An arginine on one of the target's strands stood out at this site, its positive charge flanked by acidic side chains of the binder. The target was 8-oxo-dGTP diphosphatase from a Planctomycetales bacterium, possibly a single domain of it, and the binder was a helical miniprotein of 71 residues. The structures and effects on binding all came from prediction, so they are presumably sensible estimates, but none was measured.

Target sequence: MREEPTQIAIAIVERGGDFLVGTRPPGKSLAGYAEFPGGRVEPGETVEGAAIRECLEETGLSVVVIGCFEECRHDYEHDRVHLHFLRCRLNGDTDLPRSPFRWVPRDDLGTLNFPEANLAILKRLAAKEPTLE

Starting binder: NSLEDIDNMSEAEFDEFLIEFHQEMEEAVKNGDSEKMEILRKIFVRLKDRGMLDAAEIQIFAEILKKYENN

Structure prediction before any mutation:
């Protein structure tokens, strides 16, 4: 009997043309890679709920999900991993994220060392097609 | 028991383990070491299923395994 795939929710948080991005700190695996907030969907949790929870846990910011980048979804069927990229916006009183997360302008995303799996979402964000959310 | 070894690691020890794990995966792909890759795949799946990997680690390790299979 096959087990259910691990669902990963990734929060693409946009604020006025800037995106919430972290840089993995020294002493961690993949140090220096850029990343969006995100993590595993827990049992009994929706993908949207996981994106909100992980963003709060990792960055301290409250967000709401306003869409899904369905065209950027990734499935690694052999290793049973599904990636979901969720469009988010701020839903709290503060916009100051916890280090190492920061606001990065759209035009600067291409200068960062993101994992290869993010290539499709980065191309989507660079194309500036916000009405397709 | 390798599970007990991982469970007994400090946070810093586990961070070093994952750095080495990533290096071993890359080396095994480069060398075509199918026996090593299968061992690493099993470890990856266990760490992933136990919630011990973050989203970036899952993304990159799964991508490395996919690239190996396509070769």
């Amino acid at each position: 009997m096959r087990e259910e795939p691990t669902q990963i929710a990734i929060a693409i948080v946009e604020r006025g043309g800037d995106f919430l991005v972290g840089t993995r700190p020294p002493g961690k695996s993949l140090a220096g890679y850029a990343e969006f907030p995100g993590g595993r969907v827990e049992p009994g949790e929706t993908v949207e709920g996981a994106a909100i929870r992980e963003c709060l846990e990792e960055t301290g910011l409250s967000v709401v999900v306003i869409g899904c980048f369905e065209e950027c979804r990734h499935d690694y069927e052999h290793d049973r991993v599904h990636l979901h990229f969720l469009r988010c916006r701020l839903n709290g009183d503060t916009d100051l994220p916890r280090s190492p997360f920061r606001w990065v302008p759209r035009d600067d995303l291409g200068t960062l060392n993101f994992p290869e799996a993010n290539l499709a979402i980065l191309k989507r964000l660079a194309a500036k097609e916000p009405t397709l959310e | 028991n390798s599970l007990e070894d991982i469970d007994n690691m400090s946070e810093a020890e586990f961070d070093e383990f994952l750095i080495e794990f990533h290096q071993e995966m890359e080396e095994a792909v480069k060398n075509g070491d199918s026996e090593k890759m299968e061992i690493l795949r099993k470890i990856f799946v266990r760490l992933k299923d136990r919630g011990m990997l973050d989203a970036a680690e899952i993304q990159i390790f799964a991508e490395i395994l996919k690239k190996y299979e396509n070769n």

The binder's second helix lay along the target's Lys28–Leu30 loop, and its third reached Thr6 and the loop around His78. Its fourth crossed the strands, where Glu57 and the nearby loop residue Asp54 paired with that arginine, Arg24. Each candidate made one swap in the baseline, the best design up to that point.

## Candidate 1: K66M

The binder's Lys66, in the fourth helix, rested against the target's Tyr76. The predicted effect of methionine was neutral. Met66 lay against the target's His74 and Asp75 instead, perhaps trading one contact for another of similar worth.

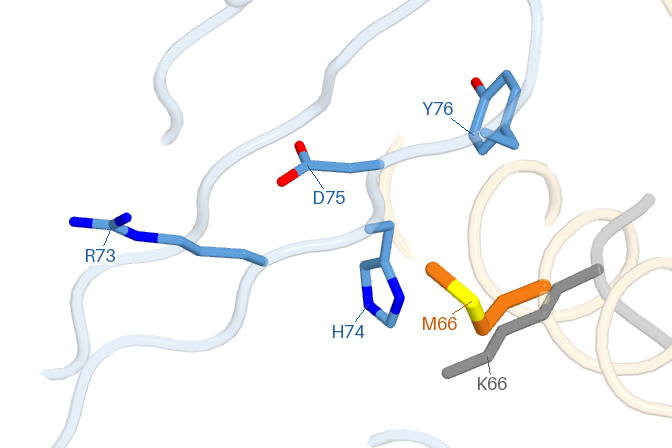
K66M beside target His74, Asp75 and Tyr76, with the old side chain gray, the new one orange and target residues blue. Here and below, any dashes link polar atoms that lie close in one sampled model; the description keeps to bonds found in a majority of the models.

## Candidate 2: G51E

Gly51, in a binder loop, only grazed the target's Arg40. Glutamate left the prediction essentially unchanged. It leaned on Arg40 without forming a salt bridge. Nearby, the target's Arg80 paired with binder Asp49 but also came close to binder Lys48, so attraction and repulsion may have cancelled.

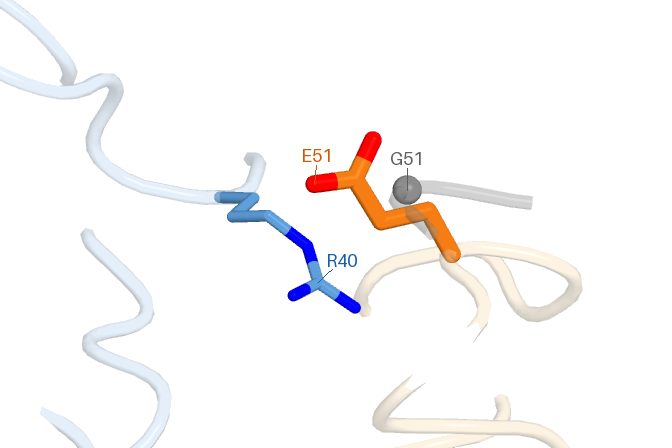
G51E with target Arg40.

## Candidate 3: D15Q

In the binder's second helix, Asp15 formed a salt bridge with the target's Lys28. With glutamine, the predicted effect was again neutral. Gln15 still touched Lys28 and hydrogen-bonded to the backbone of target Ser29, which plausibly made up for the lost charge pair.

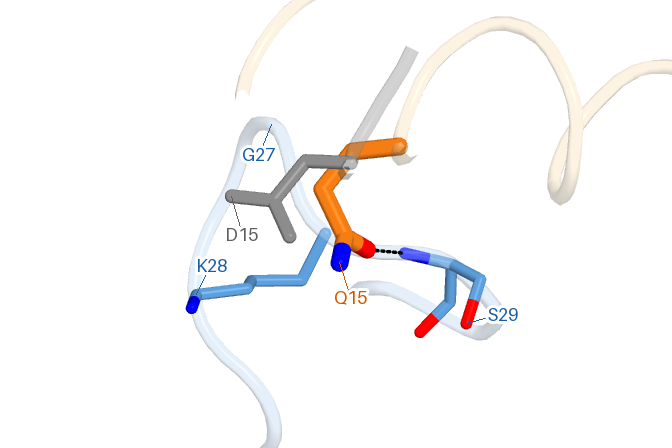
D15Q with target Gly27, Lys28 and Ser29.

## Candidate 4: L18F

A turn further along, the binder's Leu18 just brushed the target's Ser29. This swap had a negative predicted effect. Phe18 pressed against Ser29 and Leu30, but binder Ile19 lost its hold on Lys28 and Ser29. The ring may have displaced a more useful neighbour.

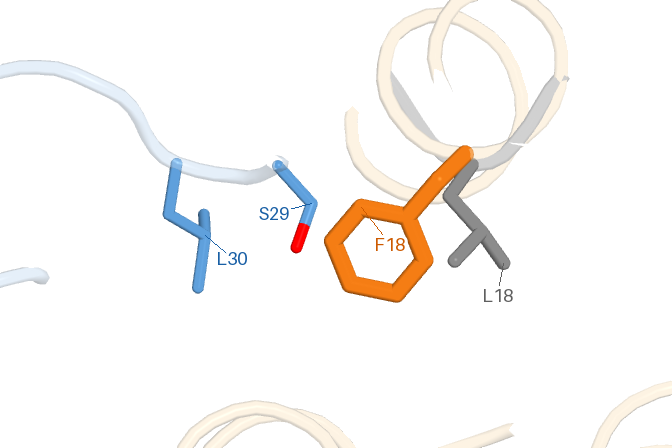
L18F with target Ser29 and Leu30, the old binder superposed on the new pose.

## Candidate 5: E57S

The binder's Glu57 made a salt bridge to target Arg24, and both touched and hydrogen-bonded to target Ser29. For serine, the predicted effect was negative. Only the hydrogen bond survived, suggesting that the position needed glutamate's reach and charge.

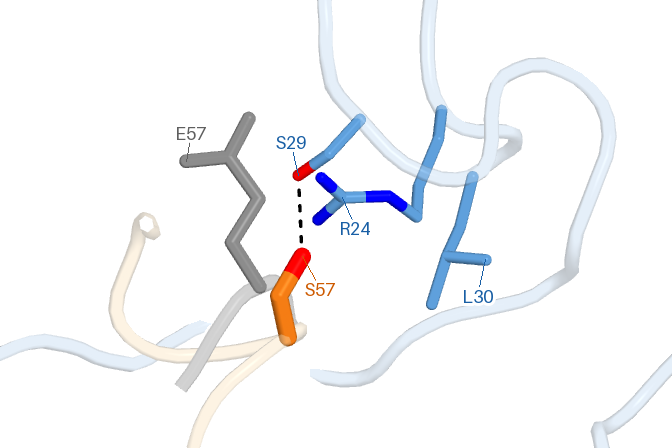
E57S with target Arg24, Ser29 and Leu30.

## Candidate 6: R41F

Arg41, in the binder's third helix, lay against the target's His78. Phenylalanine made no real difference to the prediction. Its ring met target Tyr76 instead, and binder Gln59 picked up target Ala117, apparently an even exchange.

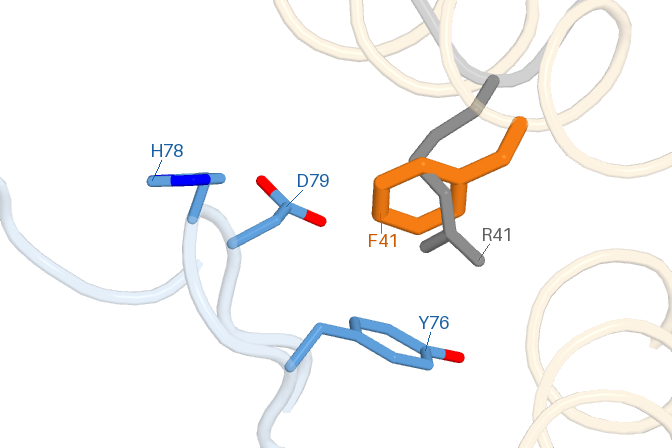
R41F with target Tyr76, His78 and Asp79.

## Candidate 7: A55S

Early in the fourth helix, the binder's Ala55 sat in loose contact with target Ile8, Gly38 and Gly39. The predicted effect was positive, and this candidate became the baseline. Ser55 kept those light contacts and also brushed target Ile10. It may have filled the space a little better, though the contacts hardly explained the gain.

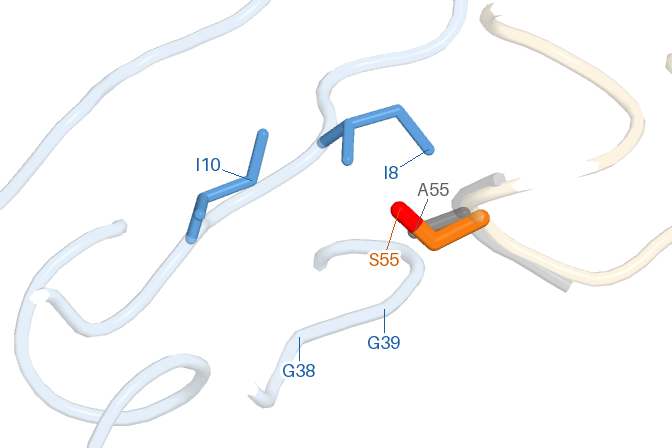
A55S with target Ile8, Ile10, Gly38 and Gly39.

## Candidate 8: K48R

The binder's Lys48 lay across target Thr6 and Val81. It hydrogen-bonded to Thr6 and the backbone of Asp79, and its own backbone bonded to Arg40. Arginine came out neutral in the prediction. It lost Val81 but kept the hydrogen bonds, so either long, basic side chain seemed to serve.

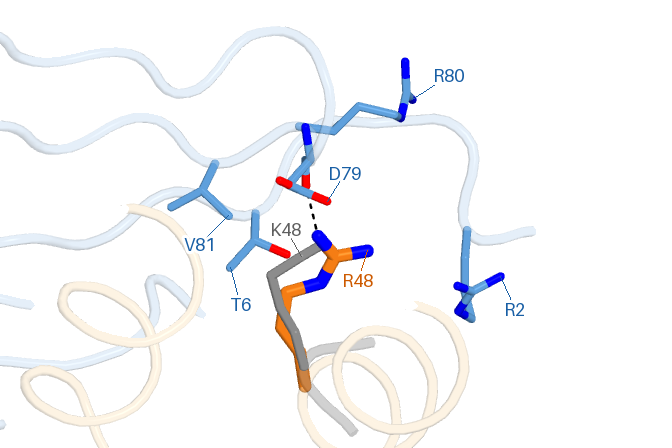
K48R with target Thr6, Asp79, Arg80 and Val81.

## Candidate 9: D49L

Next door, the binder's Asp49 skimmed target Glu3, Thr6 and Arg40. Leucine had no appreciable predicted effect. It stayed just as loosely engaged, although binder Ile58 gained contact with target Ile8. Position 49 was probably too peripheral for its charge to matter much.

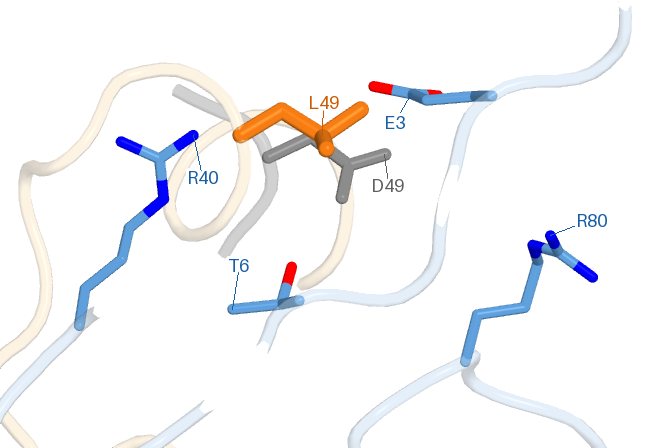
D49L with target Glu3, Thr6, Arg40 and Arg80.

## Candidate 10: L18M

The binder's Leu18 still had only slight contact with target Ser29. Methionine's predicted effect was negative. Met18 made no closer contact, while binder Ile19 slipped from Ser29 toward Gly27. Further off, binder Glu63 lost target Tyr76, and binder Glu69 lost a hydrogen bond to target His78. Both replacements for Leu18 thus disturbed Ile19, hinting that leucine helped seat this helix.

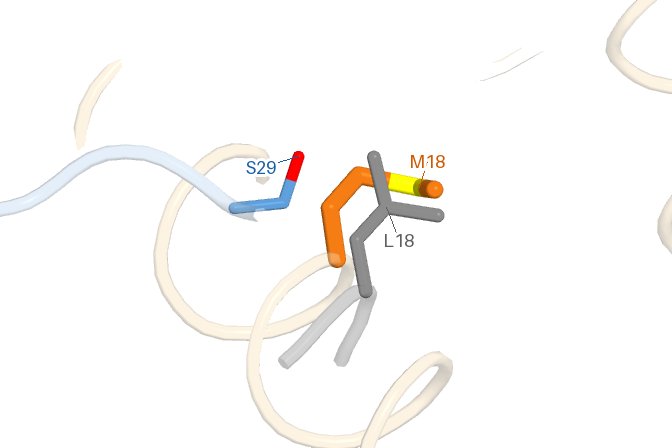
L18M with target Ser29.

## Candidate 11: D15E

In the Ser55 baseline, the binder's Asp15 no longer paired with target Lys28 and merely grazed Gly27. Lengthening it to glutamate had a positive predicted effect, and the swap was carried forward. Glu15 lay along Lys28 and hydrogen-bonded to the backbone of Ser29. Glutamine had made the same contacts without benefit, so reach and negative charge may both have counted, although that comparison involved an earlier baseline and Glu15 showed no salt bridge.

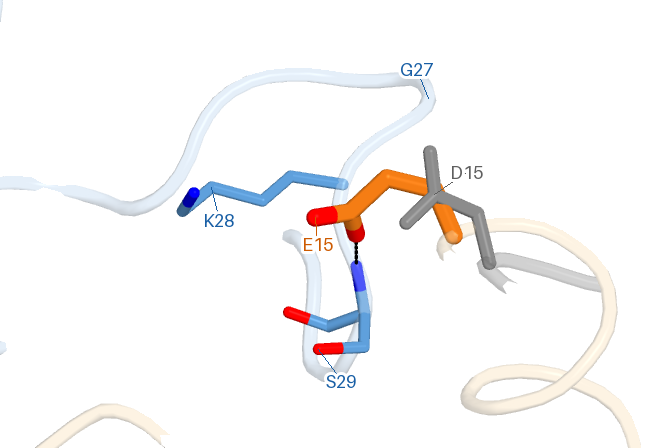
D15E with target Gly27, Lys28 and Ser29.

## Candidate 12: E15K

This swap reversed the charge of binder Glu15, which had been touching target Lys28 and bonding to Ser29. The predicted effect was strongly negative. Lys15 lost both interactions and kept only a glancing contact with Gly27, probably because Lys28 repelled it.

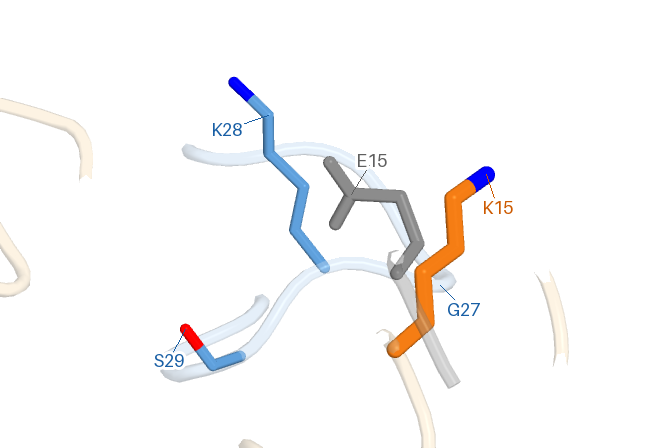
E15K with target Gly27, Lys28 and Ser29.

## Candidate 13: I19E

The binder's Ile19 nestled against target Lys28 and Ser29. Glutamate here produced a large negative predicted effect, and the binder shifted on the target. Glu19 touched Leu30 and hydrogen-bonded to the backbones of Leu30 and Ala31, but binder Arg41, Phe44 and Ala56 lost target His78, Asp79 and Arg24, respectively. New contacts with Asp79 did not compensate. Isoleucine's nonpolar bulk had likely helped hold the original pose.

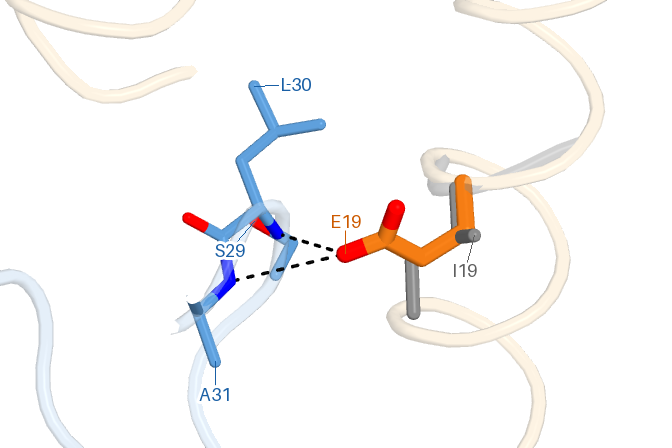
I19E with target Ser29, Leu30 and Ala31, the old binder superposed on the new pose.

## Candidate 14: K36Q

Lys36, in the binder's third helix, had no consistent contact with the target. The predicted effect of glutamine was neutral. Gln36 found no partner either, as one might expect away from the interface.

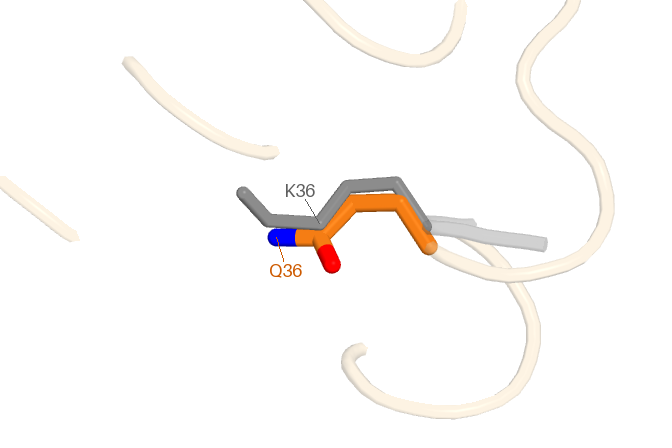
K36Q, with no target residue near enough to be drawn.

## Candidate 15: I60V

The binder's Ile60 sat in a hydrophobic patch formed by target Leu30, Tyr33 and Pro115. Trimming it to valine left the prediction about level. Val60 reached the same residues, so the extra carbon seemed dispensable.

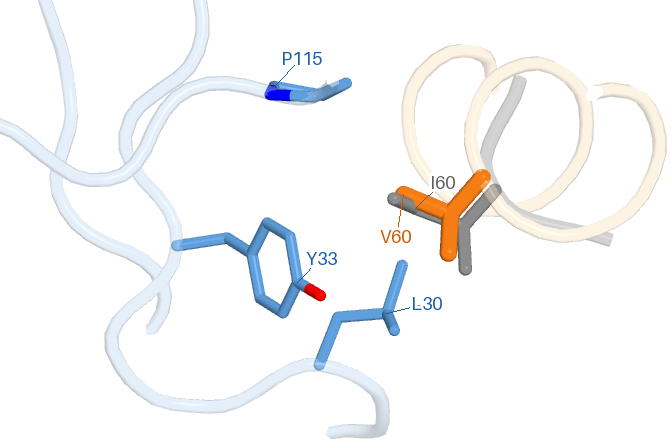
I60V with target Leu30, Tyr33 and Pro115.

## Candidate 16: G51R

The binder's Gly51 remained at the fringe of target Arg40. With arginine, the predicted effect was negative. Arg51 formed a salt bridge to target Glu42 but also lay against Arg40, and binder Gln59 lost target Pro115, even as Ser55 settled closer to Ile8, Gly38 and Gly39. Since glutamate had been tolerated here, repulsion from Arg40 was a likelier cause than bulk alone.

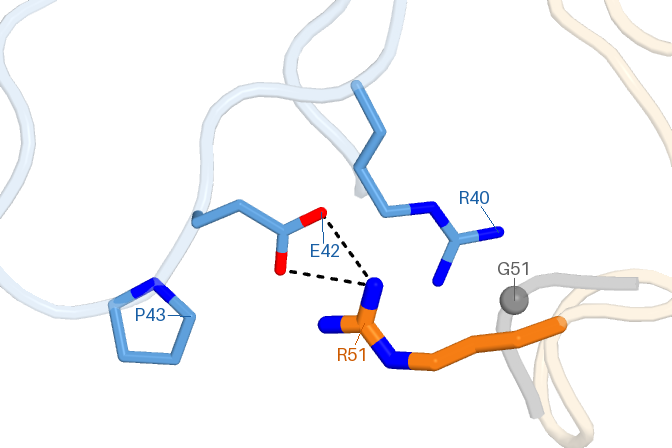
G51R with target Arg40, Glu42 and Pro43.

## The resulting design

The best design overall was candidate 11, carrying A55S and D15E. It was predicted to be far better than the start, and its interface was modelled with confidence.

Final binder: NSLEDIDNMSEAEFEEFLIEFHQEMEEAVKNGDSEKMEILRKIFVRLKDRGMLDSAEIQIFAEILKKYENN

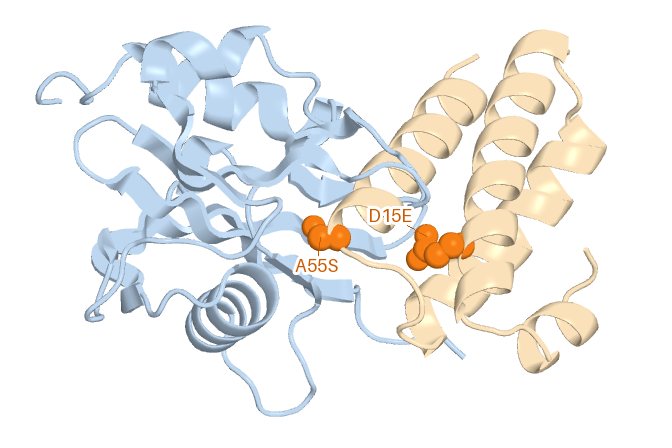
The final complex, with the target pale blue, the binder pale orange and the side chains that differ from the start as orange spheres.

Along the target's Lys28–Leu30 loop, the predictions favored glutamate at binder position 15, leucine at 18 and isoleucine at 19. They also favored Glu57 against target Arg24, and serine over alanine at 55, beside the target's Ile8 and Ile10. The patch at target Leu30, Tyr33 and Pro115 accepted either branched hydrophobic residue tried at binder position 60, and target Thr6 accepted lysine or arginine at 48. Binder positions 36, 41, 49 and 66 each tolerated the one alternative tried. Other contacts, such as binder Asp54 with target Arg24 and Lys28, or binder Lys67 with target Glu116, were present but untested.

Above all, the predictions argued against lysine at binder position 15, facing the target's Lys28, and against glutamate in place of Ile19. They also disfavored arginine at 51 beside the target's Arg40, shortening Glu57 to serine, and replacing Leu18 with phenylalanine or methionine.